A tryptophan lay on a strand beside a mostly helical patch of RelE, the mRNA-degrading toxin of a Streptomyces RelBE toxin-antitoxin system. That surface was the site for a series of nanobody variants. All structures and binding effects described here came from computation, not experiment.

Target sequence: MSQVIWERAAKNALTRYTKDDPAGVDQVLDSVNLLPRDPRPSGALDCGGGKYRIHVGRYRVWYTIRQNKPVVIAIDLVGRVR

Starting nanobody: QVQLVESGGGLVQPGGSLRLSCAASGFTFSEQSMTWVRQAPGKGPEWIAVISAQGLVLRTDSTKGRFTISRDNAKNTLYLQMTSLKPEDTALYYCAKRLSGSLSKYYRGPGTQVTVSS

Predicted structure:
């Protein structure tokens, strides 16, 4: 069974962003939900060391693909672009 | 069409509990993040909590952990369990989902009134 794990820093960032941009955060949640089925979507940047970054609207999402069966996606950080 | 219908509100005394429900139809509920929002008289909407399709919960600090969002995908139903209710929790509570492809528009239900009074 594929999973998404949210690291505390990423959850905290989303909680802060949701206060003034709930729609943007919801878009992030929906996009991250697709990662277990497509861990390297078109547009994903390979950051080395099993780490990747995607853009979702005004947000950047950094994540790690772990070598488990099933696939596990760890969301390490979420940042807002200017 | 998308329909969201809330229920479970009512009049409760301070310290009481309520479980709100949101029945969803017209979209693939199990694939969508779902949100609770409240609006007190004369105030703007206040985001309460969101639950992702995979169960991640984000909650506002303002309720201090007293409210728990959950979902039952088999029943297409979203829940908000409210405990230790206070008069300041008096509001119209509604569930919402983001319109696909839009950052500014939500579908929402008509809401269910929660009134906390002595």
């Amino acid at each position: 069974m594929s999973q998404v794990i949210w690291e505390r820093a990423a959850k905290n960032a989303l909680t802060r962003y949701t206060k003034d941009d709930p729609a943007g955060v919801d878009q992030v949640l929906d996009s991250v939900n697709l990662l277990p089925r497509d861990p390297r979507p078109s547009g994903a940047l390979d950051c080395g060391g099993g780490k990747y970054r995607i853009h979702v609207g005004r947000y950047r999402v950094w994540y790690t693909i772990r070598q488990n069966k099933p696939v596990v996606i760890a969301i390490d950080l979420v940042g807002r672009v200017r | 069409q998308v329909q969201l219908v809330e229920s479970g509100g009512g009049l409760v005394q301070p310290g009481g509990s309520l479980r709100l429900s949101c029945a969803a139809s017209g979209f693939t509920f199990s694939e969508q993040s779902m949100t609770w929002v409240r609006q007190a008289p004369g105030k703007g909407p206040e985001w309460i909590a969101v639950i992702s399709a995979q169960g991640l919960v984000l909650r506002t600090d303002s309720t201090k952990g007293r409210f728990t969002i959950s979902r039952d995908n088999a029943k297409n139903t979203l829940y908000l369990q409210m405990t230790s209710l206070k008069p300041e929790d008096t509001a119209l509570y509604y569930c919402a989902k983001r319109l696909s492809g839009s950052l500014s528009k939500y579908y929402r239900g008509p809401g269910t009134q929660v009134t906390v009074s002595s």

Numbering runs sequentially along each chain. At the start, the nanobody's CDR2 loop laid Leu56 against target Trp6 and Lys11, Leu58 against Leu14, and Val50 and Ser52 against Leu29. Ser33 in CDR1 and Arg98 in CDR3 both engaged the target's Asp30. Each round mutated the best nanobody so far, the reference, and was judged against it.

Round 1, Arg98Tyr, was predicted to boost binding and became the reference. The arginine had rested on target Gln27 and formed a salt bridge with Asp30. Tyrosine spread across target Ala23, Asp26 and Gln27, hydrogen bonding to Gln27 and, through its backbone, to Asp26. Nanobody Ser33 and Lys97 gained polar links to Asp26, while Tyr106 lost its own and Asp61 lost a salt bridge to target Lys19. Broader packing and the rearranged network apparently outweighed the losses.

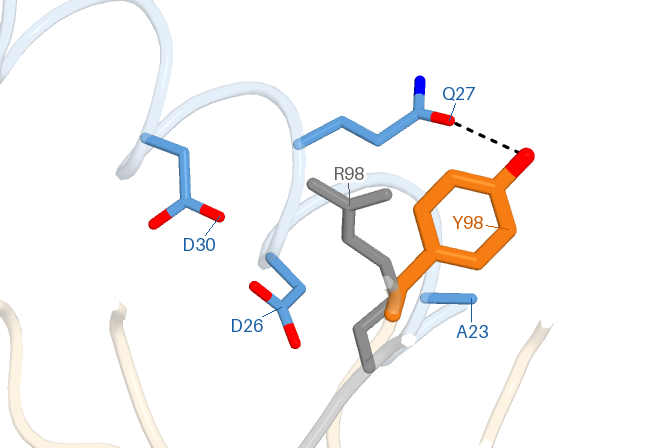
Arg98Tyr, with the old side chain in gray, the new one in orange, and target Ala23, Asp26, Gln27 and Asp30 in blue. The close-ups each come from a single predicted structure, whose polar contacts are dashed; some don't hold up in repeat predictions, and the text doesn't count them.

In round 2, Leu58Glu gave a far lower predicted affinity. The leucine had nestled against target Leu14, and with glutamate the nanobody could not be placed reliably. A charged group is probably a poor partner for that hydrophobic side chain.

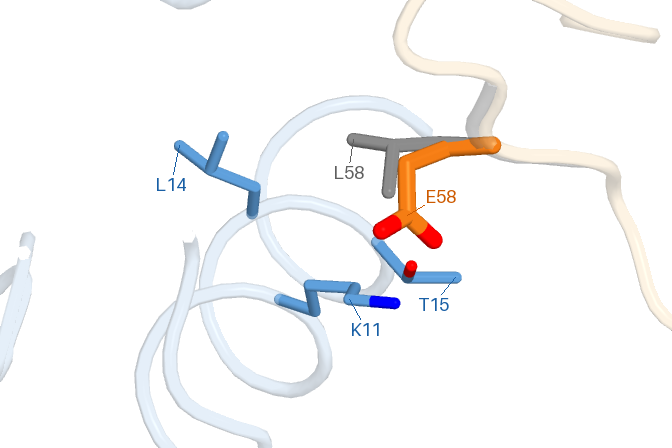
Leu58Glu, overlaid on the earlier pose, with target Lys11, Leu14 and Thr15.

Round 3 tried Lys97Arg, which was predicted to diminish binding sharply. This CDR3 lysine had formed salt bridges with target Asp26 and Asp30, and the variant yielded no trustworthy complex. Since arginine keeps the positive charge, its longer reach and broader tip may have been the problem.

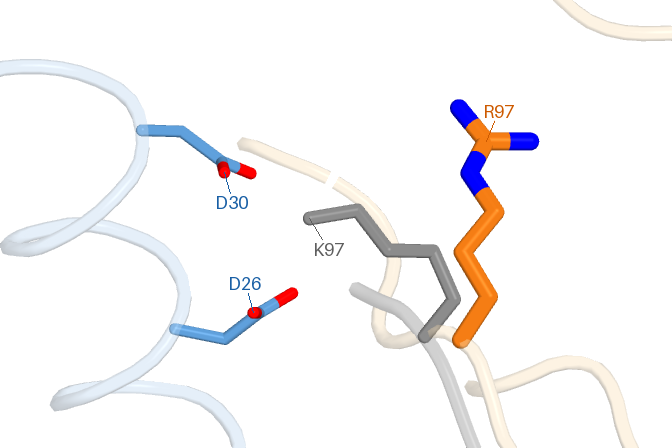
Lys97Arg beside target Asp26 and Asp30.

With Ser33Asn in round 4, predicted affinity was higher, and the mutation was kept. Serine had already touched target Leu29 and hydrogen bonded to Asp30 and to both the side chain and backbone of Asp26. Asparagine held those partners and added a hydrogen bond to the target's own Asn33, plausibly because its amide reaches farther. The nanobody also shifted, bringing Tyr98 onto target Pro22 while giving up packing on target Val4 and Lys19 and between its Val50 and target Leu29.

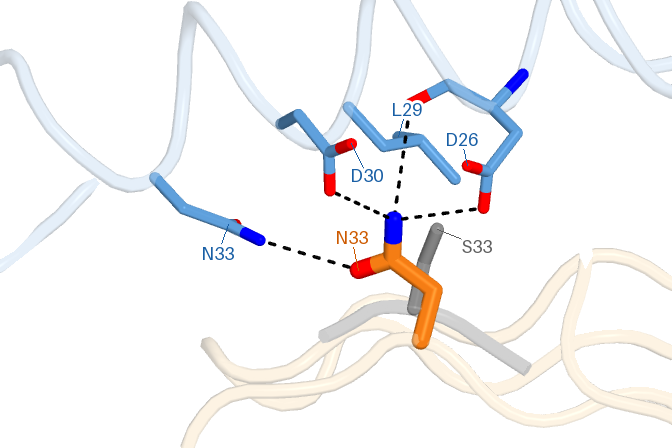
Nanobody Ser33Asn among target Asp26, Leu29, Asp30 and Asn33.

Leu58Thr, in round 5, left predicted affinity much lower. Leucine had spanned target Lys11 and Leu14, whereas threonine met only Leu14. The shorter, more polar side chain likely covered too little of this surface, where the lysine's hydrocarbon stem can also serve for packing.

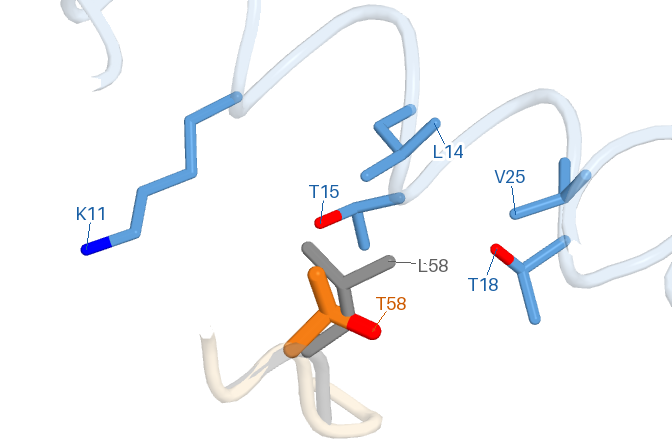
Leu58Thr with target Lys11, Leu14, Thr15, Thr18 and Val25.

Round 6 brought Ala53Tyr in CDR2 and a large fall in predicted affinity. Alanine had only grazed target Asn33, and tyrosine pressed against it. However, the hydrogen bond between nanobody Asn33 and target Asn33 vanished, Ser52 left target Leu29, and Leu58 left target Lys11. The bulky ring seems to have made its contact at its neighbors' expense.

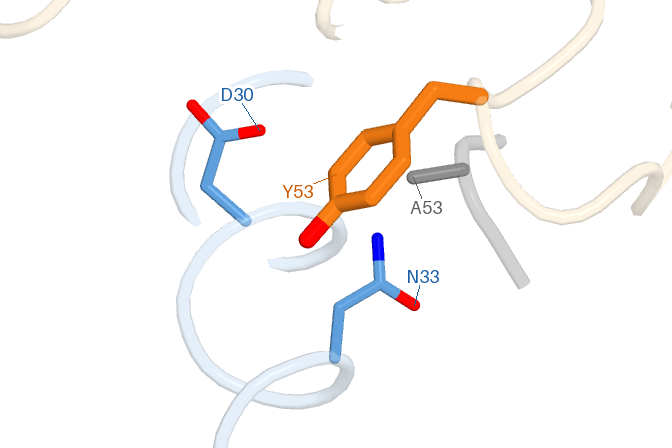
Ala53Tyr next to target Asp30 and Asn33.

The pair Gln54Asn/Tyr98Ile, in round 7, was predicted to diminish binding. In CDR2, the shorter amide still touched target Asn33 but lost glutamine's hydrogen bond to that residue's backbone. Isoleucine retained tyrosine's contacts with target Pro22, Ala23 and Asp26, while nanobody Leu58 slipped off target Lys11. Either mutation could have been responsible.

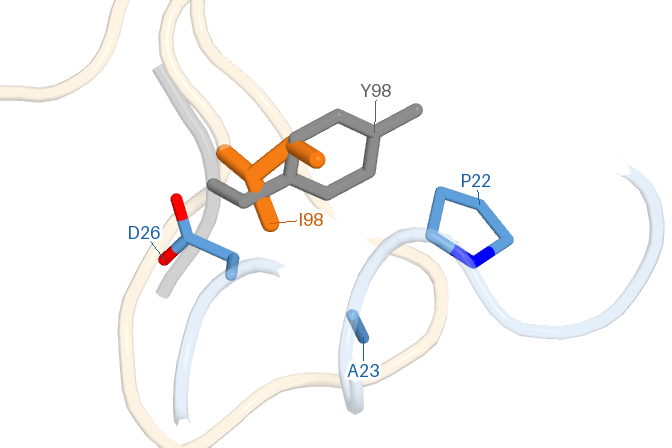
Tyr98Ile with target Pro22, Ala23 and Asp26.

Round 8 tested Asn33Asp on the nanobody, and predicted affinity was far lower. Asparagine had hydrogen bonded to target Asp26, Asp30 and Asn33, but no dependable arrangement emerged with aspartate. Though similar in shape, it lacks the amide's hydrogen bond donor and would probably be repelled by the two acidic residues.

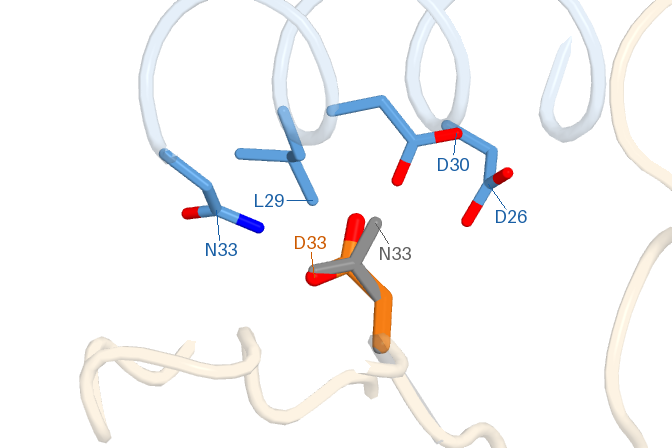
Nanobody Asn33Asp, overlaid on the earlier pose, with target Asp26, Leu29, Asp30 and Asn33.

For Leu58Asn/Gly101Asn in round 9, predicted affinity dropped steeply. Leucine had covered target Lys11 and Leu14, while the CDR3 glycine only skimmed target Gln27. The variant's placement was too uncertain to read contacts from. Another polar replacement for Leu58 faring badly would fit earlier rounds, although the glycine mutation may have contributed.

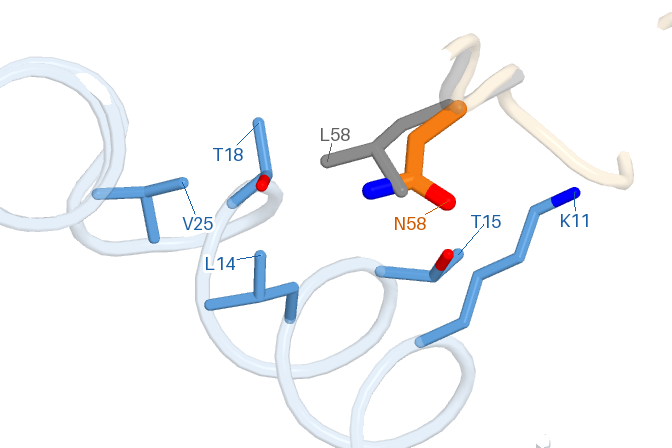
Leu58Asn, overlaid on the earlier pose, with target Lys11, Leu14, Thr15, Thr18 and Val25.

Round 10, Tyr98Val, lowered predicted affinity. Valine stayed against target Ala23 and Asp26 but no longer reached Pro22, and nanobody Leu58 lost touch with target Lys11. A small branched side chain presumably covers this stretch of helix less well than an aromatic ring.

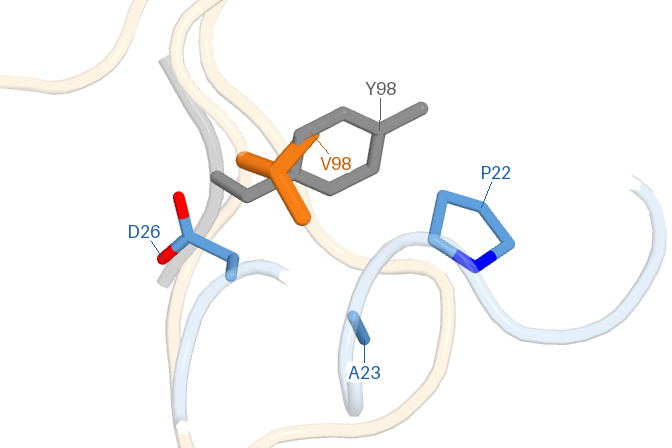
Tyr98Val with target Pro22, Ala23 and Asp26.

In round 11, nanobody Asn33Phe was predicted to diminish binding greatly. Asparagine had lain against target Leu29 amid several polar partners, and the variant had no convincing modelled position. Phenylalanine might suit leucine alone, but its ring cannot replace the hydrogen bonds and may have been too large.

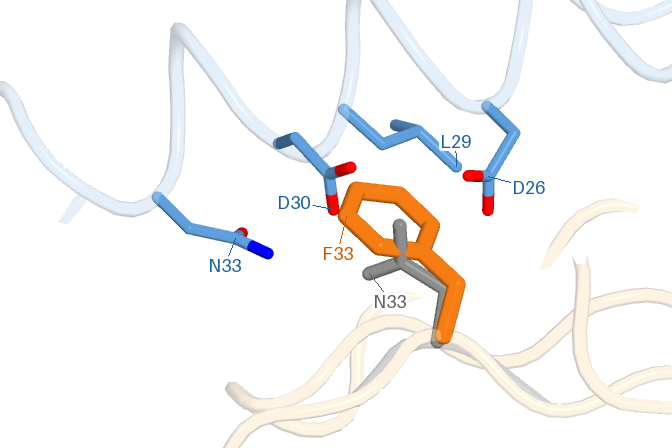
Nanobody Asn33Phe, overlaid on the earlier pose, with target Asp26, Leu29, Asp30 and Asn33.

Tyr98Leu/Leu103Gly followed in round 12, with lower predicted affinity. Leucine at 98 met target Pro22, Ala23 and Asp26 just as tyrosine had, and CDR3 position 103 only brushed Ala23 before and after. These contacts do not explain the decline or assign it to one mutation.

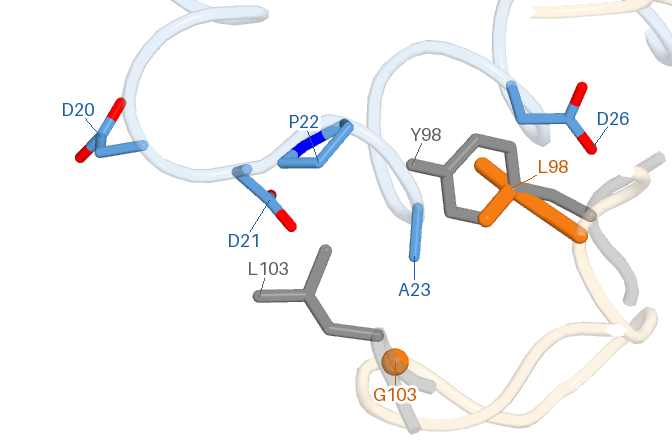
Tyr98Leu/Leu103Gly with target Asp20, Asp21, Pro22, Ala23 and Asp26.

Round 13 combined Gln32Lys/Ser102Gly, which was predicted to boost binding, and both entered the reference. CDR1 position 32 had no lasting target contact in either form. In CDR3, serine had lightly touched target Ala23, and glycine came similarly close to Gly24 and Gln27 as well. Added positive charge near an acidic patch or a more pliable loop might have helped, but the contacts settle neither possibility.

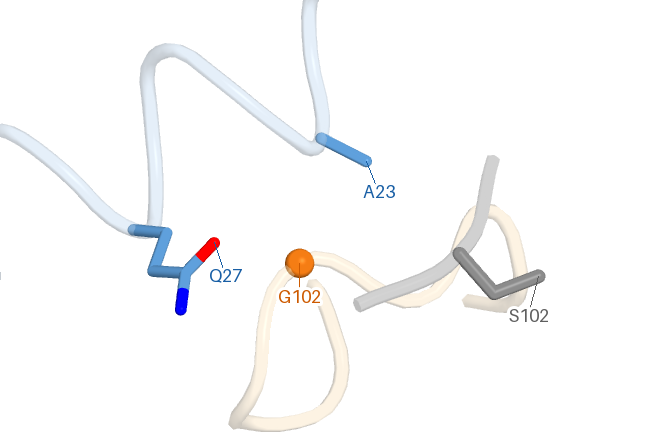
Ser102Gly, with the earlier nanobody overlaid on the new pose, near target Ala23 and Gln27.

Leu103Arg, in round 14, left predicted affinity essentially unchanged and was not kept. Both side chains made only glancing contact with target Ala23, which probably explains why such different chemistry mattered so little.

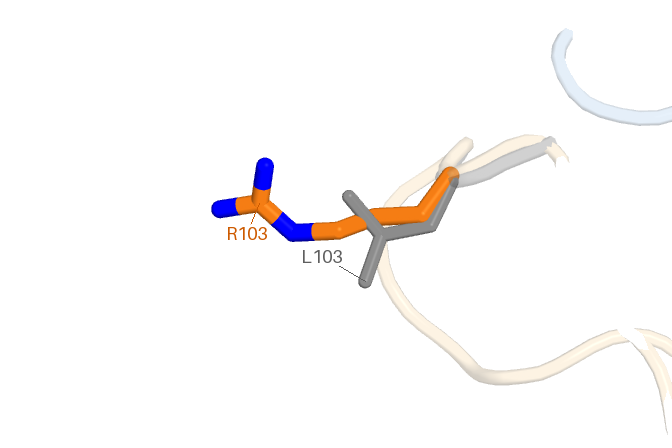
Leu103Arg, with no target residue near enough to draw.

In round 15, Gln54Ser/Tyr98Leu produced a much lower predicted affinity. Serine hydrogen bonded to target Asn33, but lacked glutamine's packing there and its bond to the backbone. Leucine retained target Pro22 and Asp26 while losing Ala23. Trimming both side chains may have loosened two parts of the interface at once, though their shares are unknown.

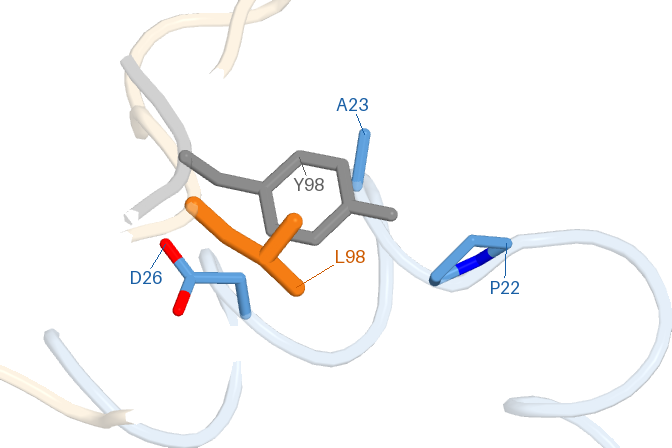
Tyr98Leu with target Pro22, Ala23 and Asp26.

Round 16 tried Ser52Ala, which was predicted to diminish binding. Both versions of this CDR2 residue sat against target Leu29, so the contacts offer no explanation. The serine hydroxyl may have helped shape the loop.

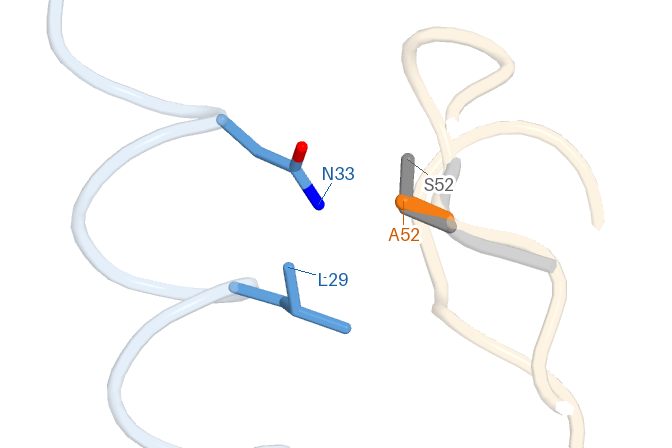
Ser52Ala beside target Leu29 and Asn33.

With Val57Trp/Gly102His in round 17, predicted affinity was lower. In CDR2, valine had scarcely reached target Lys11, whereas tryptophan hydrogen bonded to it through its own backbone. Histidine lost glycine's faint contacts with target Ala23, Gly24 and Gln27. A preference for a small residue at 102 would fit, but the tryptophan could also have been to blame.

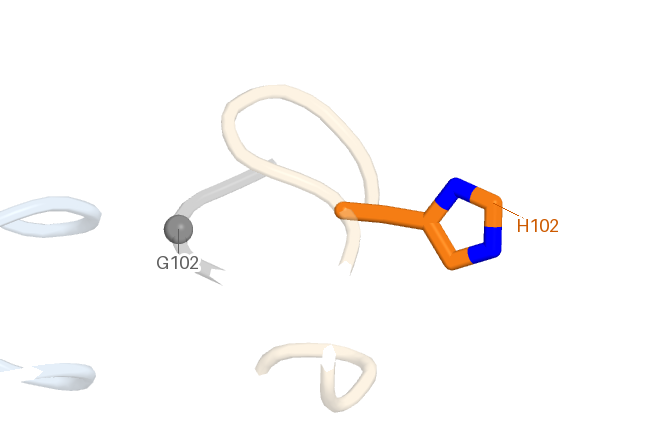
Gly102His, with the earlier nanobody overlaid on the new pose and no target residue near enough to draw.

The best design overall was the reference from round 13, carrying Gln32Lys/Ser33Asn/Arg98Tyr/Ser102Gly. Its predicted affinity was far higher than the starting nanobody's, and its interface was modelled with confidence.

Final nanobody: QVQLVESGGGLVQPGGSLRLSCAASGFTFSEKNMTWVRQAPGKGPEWIAVISAQGLVLRTDSTKGRFTISRDNAKNTLYLQMTSLKPEDTALYYCAKYLSGGLSKYYRGPGTQVTVSS

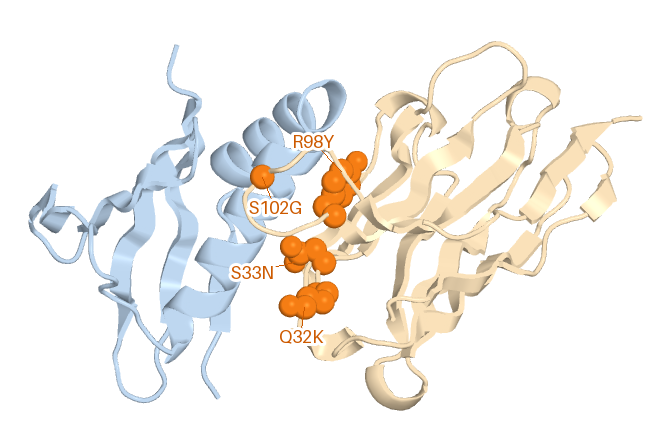
The final complex, with the target in pale blue, the nanobody in pale orange, and side chains that differ from the start as orange spheres.

For this face of RelE, the predictions favored a polar center flanked by packing. At nanobody position 33, they preferred asparagine, a neutral amide able to bond with target Asp26, Asp30 and Asn33. At 98 they preferred tyrosine, lying across target Pro22, Ala23 and Asp26, and at 58 leucine, covering target Lys11 and Leu14. Lysine outranked arginine at 97, and serine outranked alanine at 52. Nanobody Gln54 reached the backbone of target Asn33, although it, like Lys32 and Gly102, was tested only in paired mutations. Nanobody Trp47, against target Thr18 and Lys19, and Leu56, against target Trp6 and Lys11, completed the interface and were never varied.

The predictions argued against an acidic or aromatic side chain at nanobody position 33, a polar or charged one at 58, a bulky ring at 53, and probably any of the smaller aliphatic substitutes tried for Tyr98.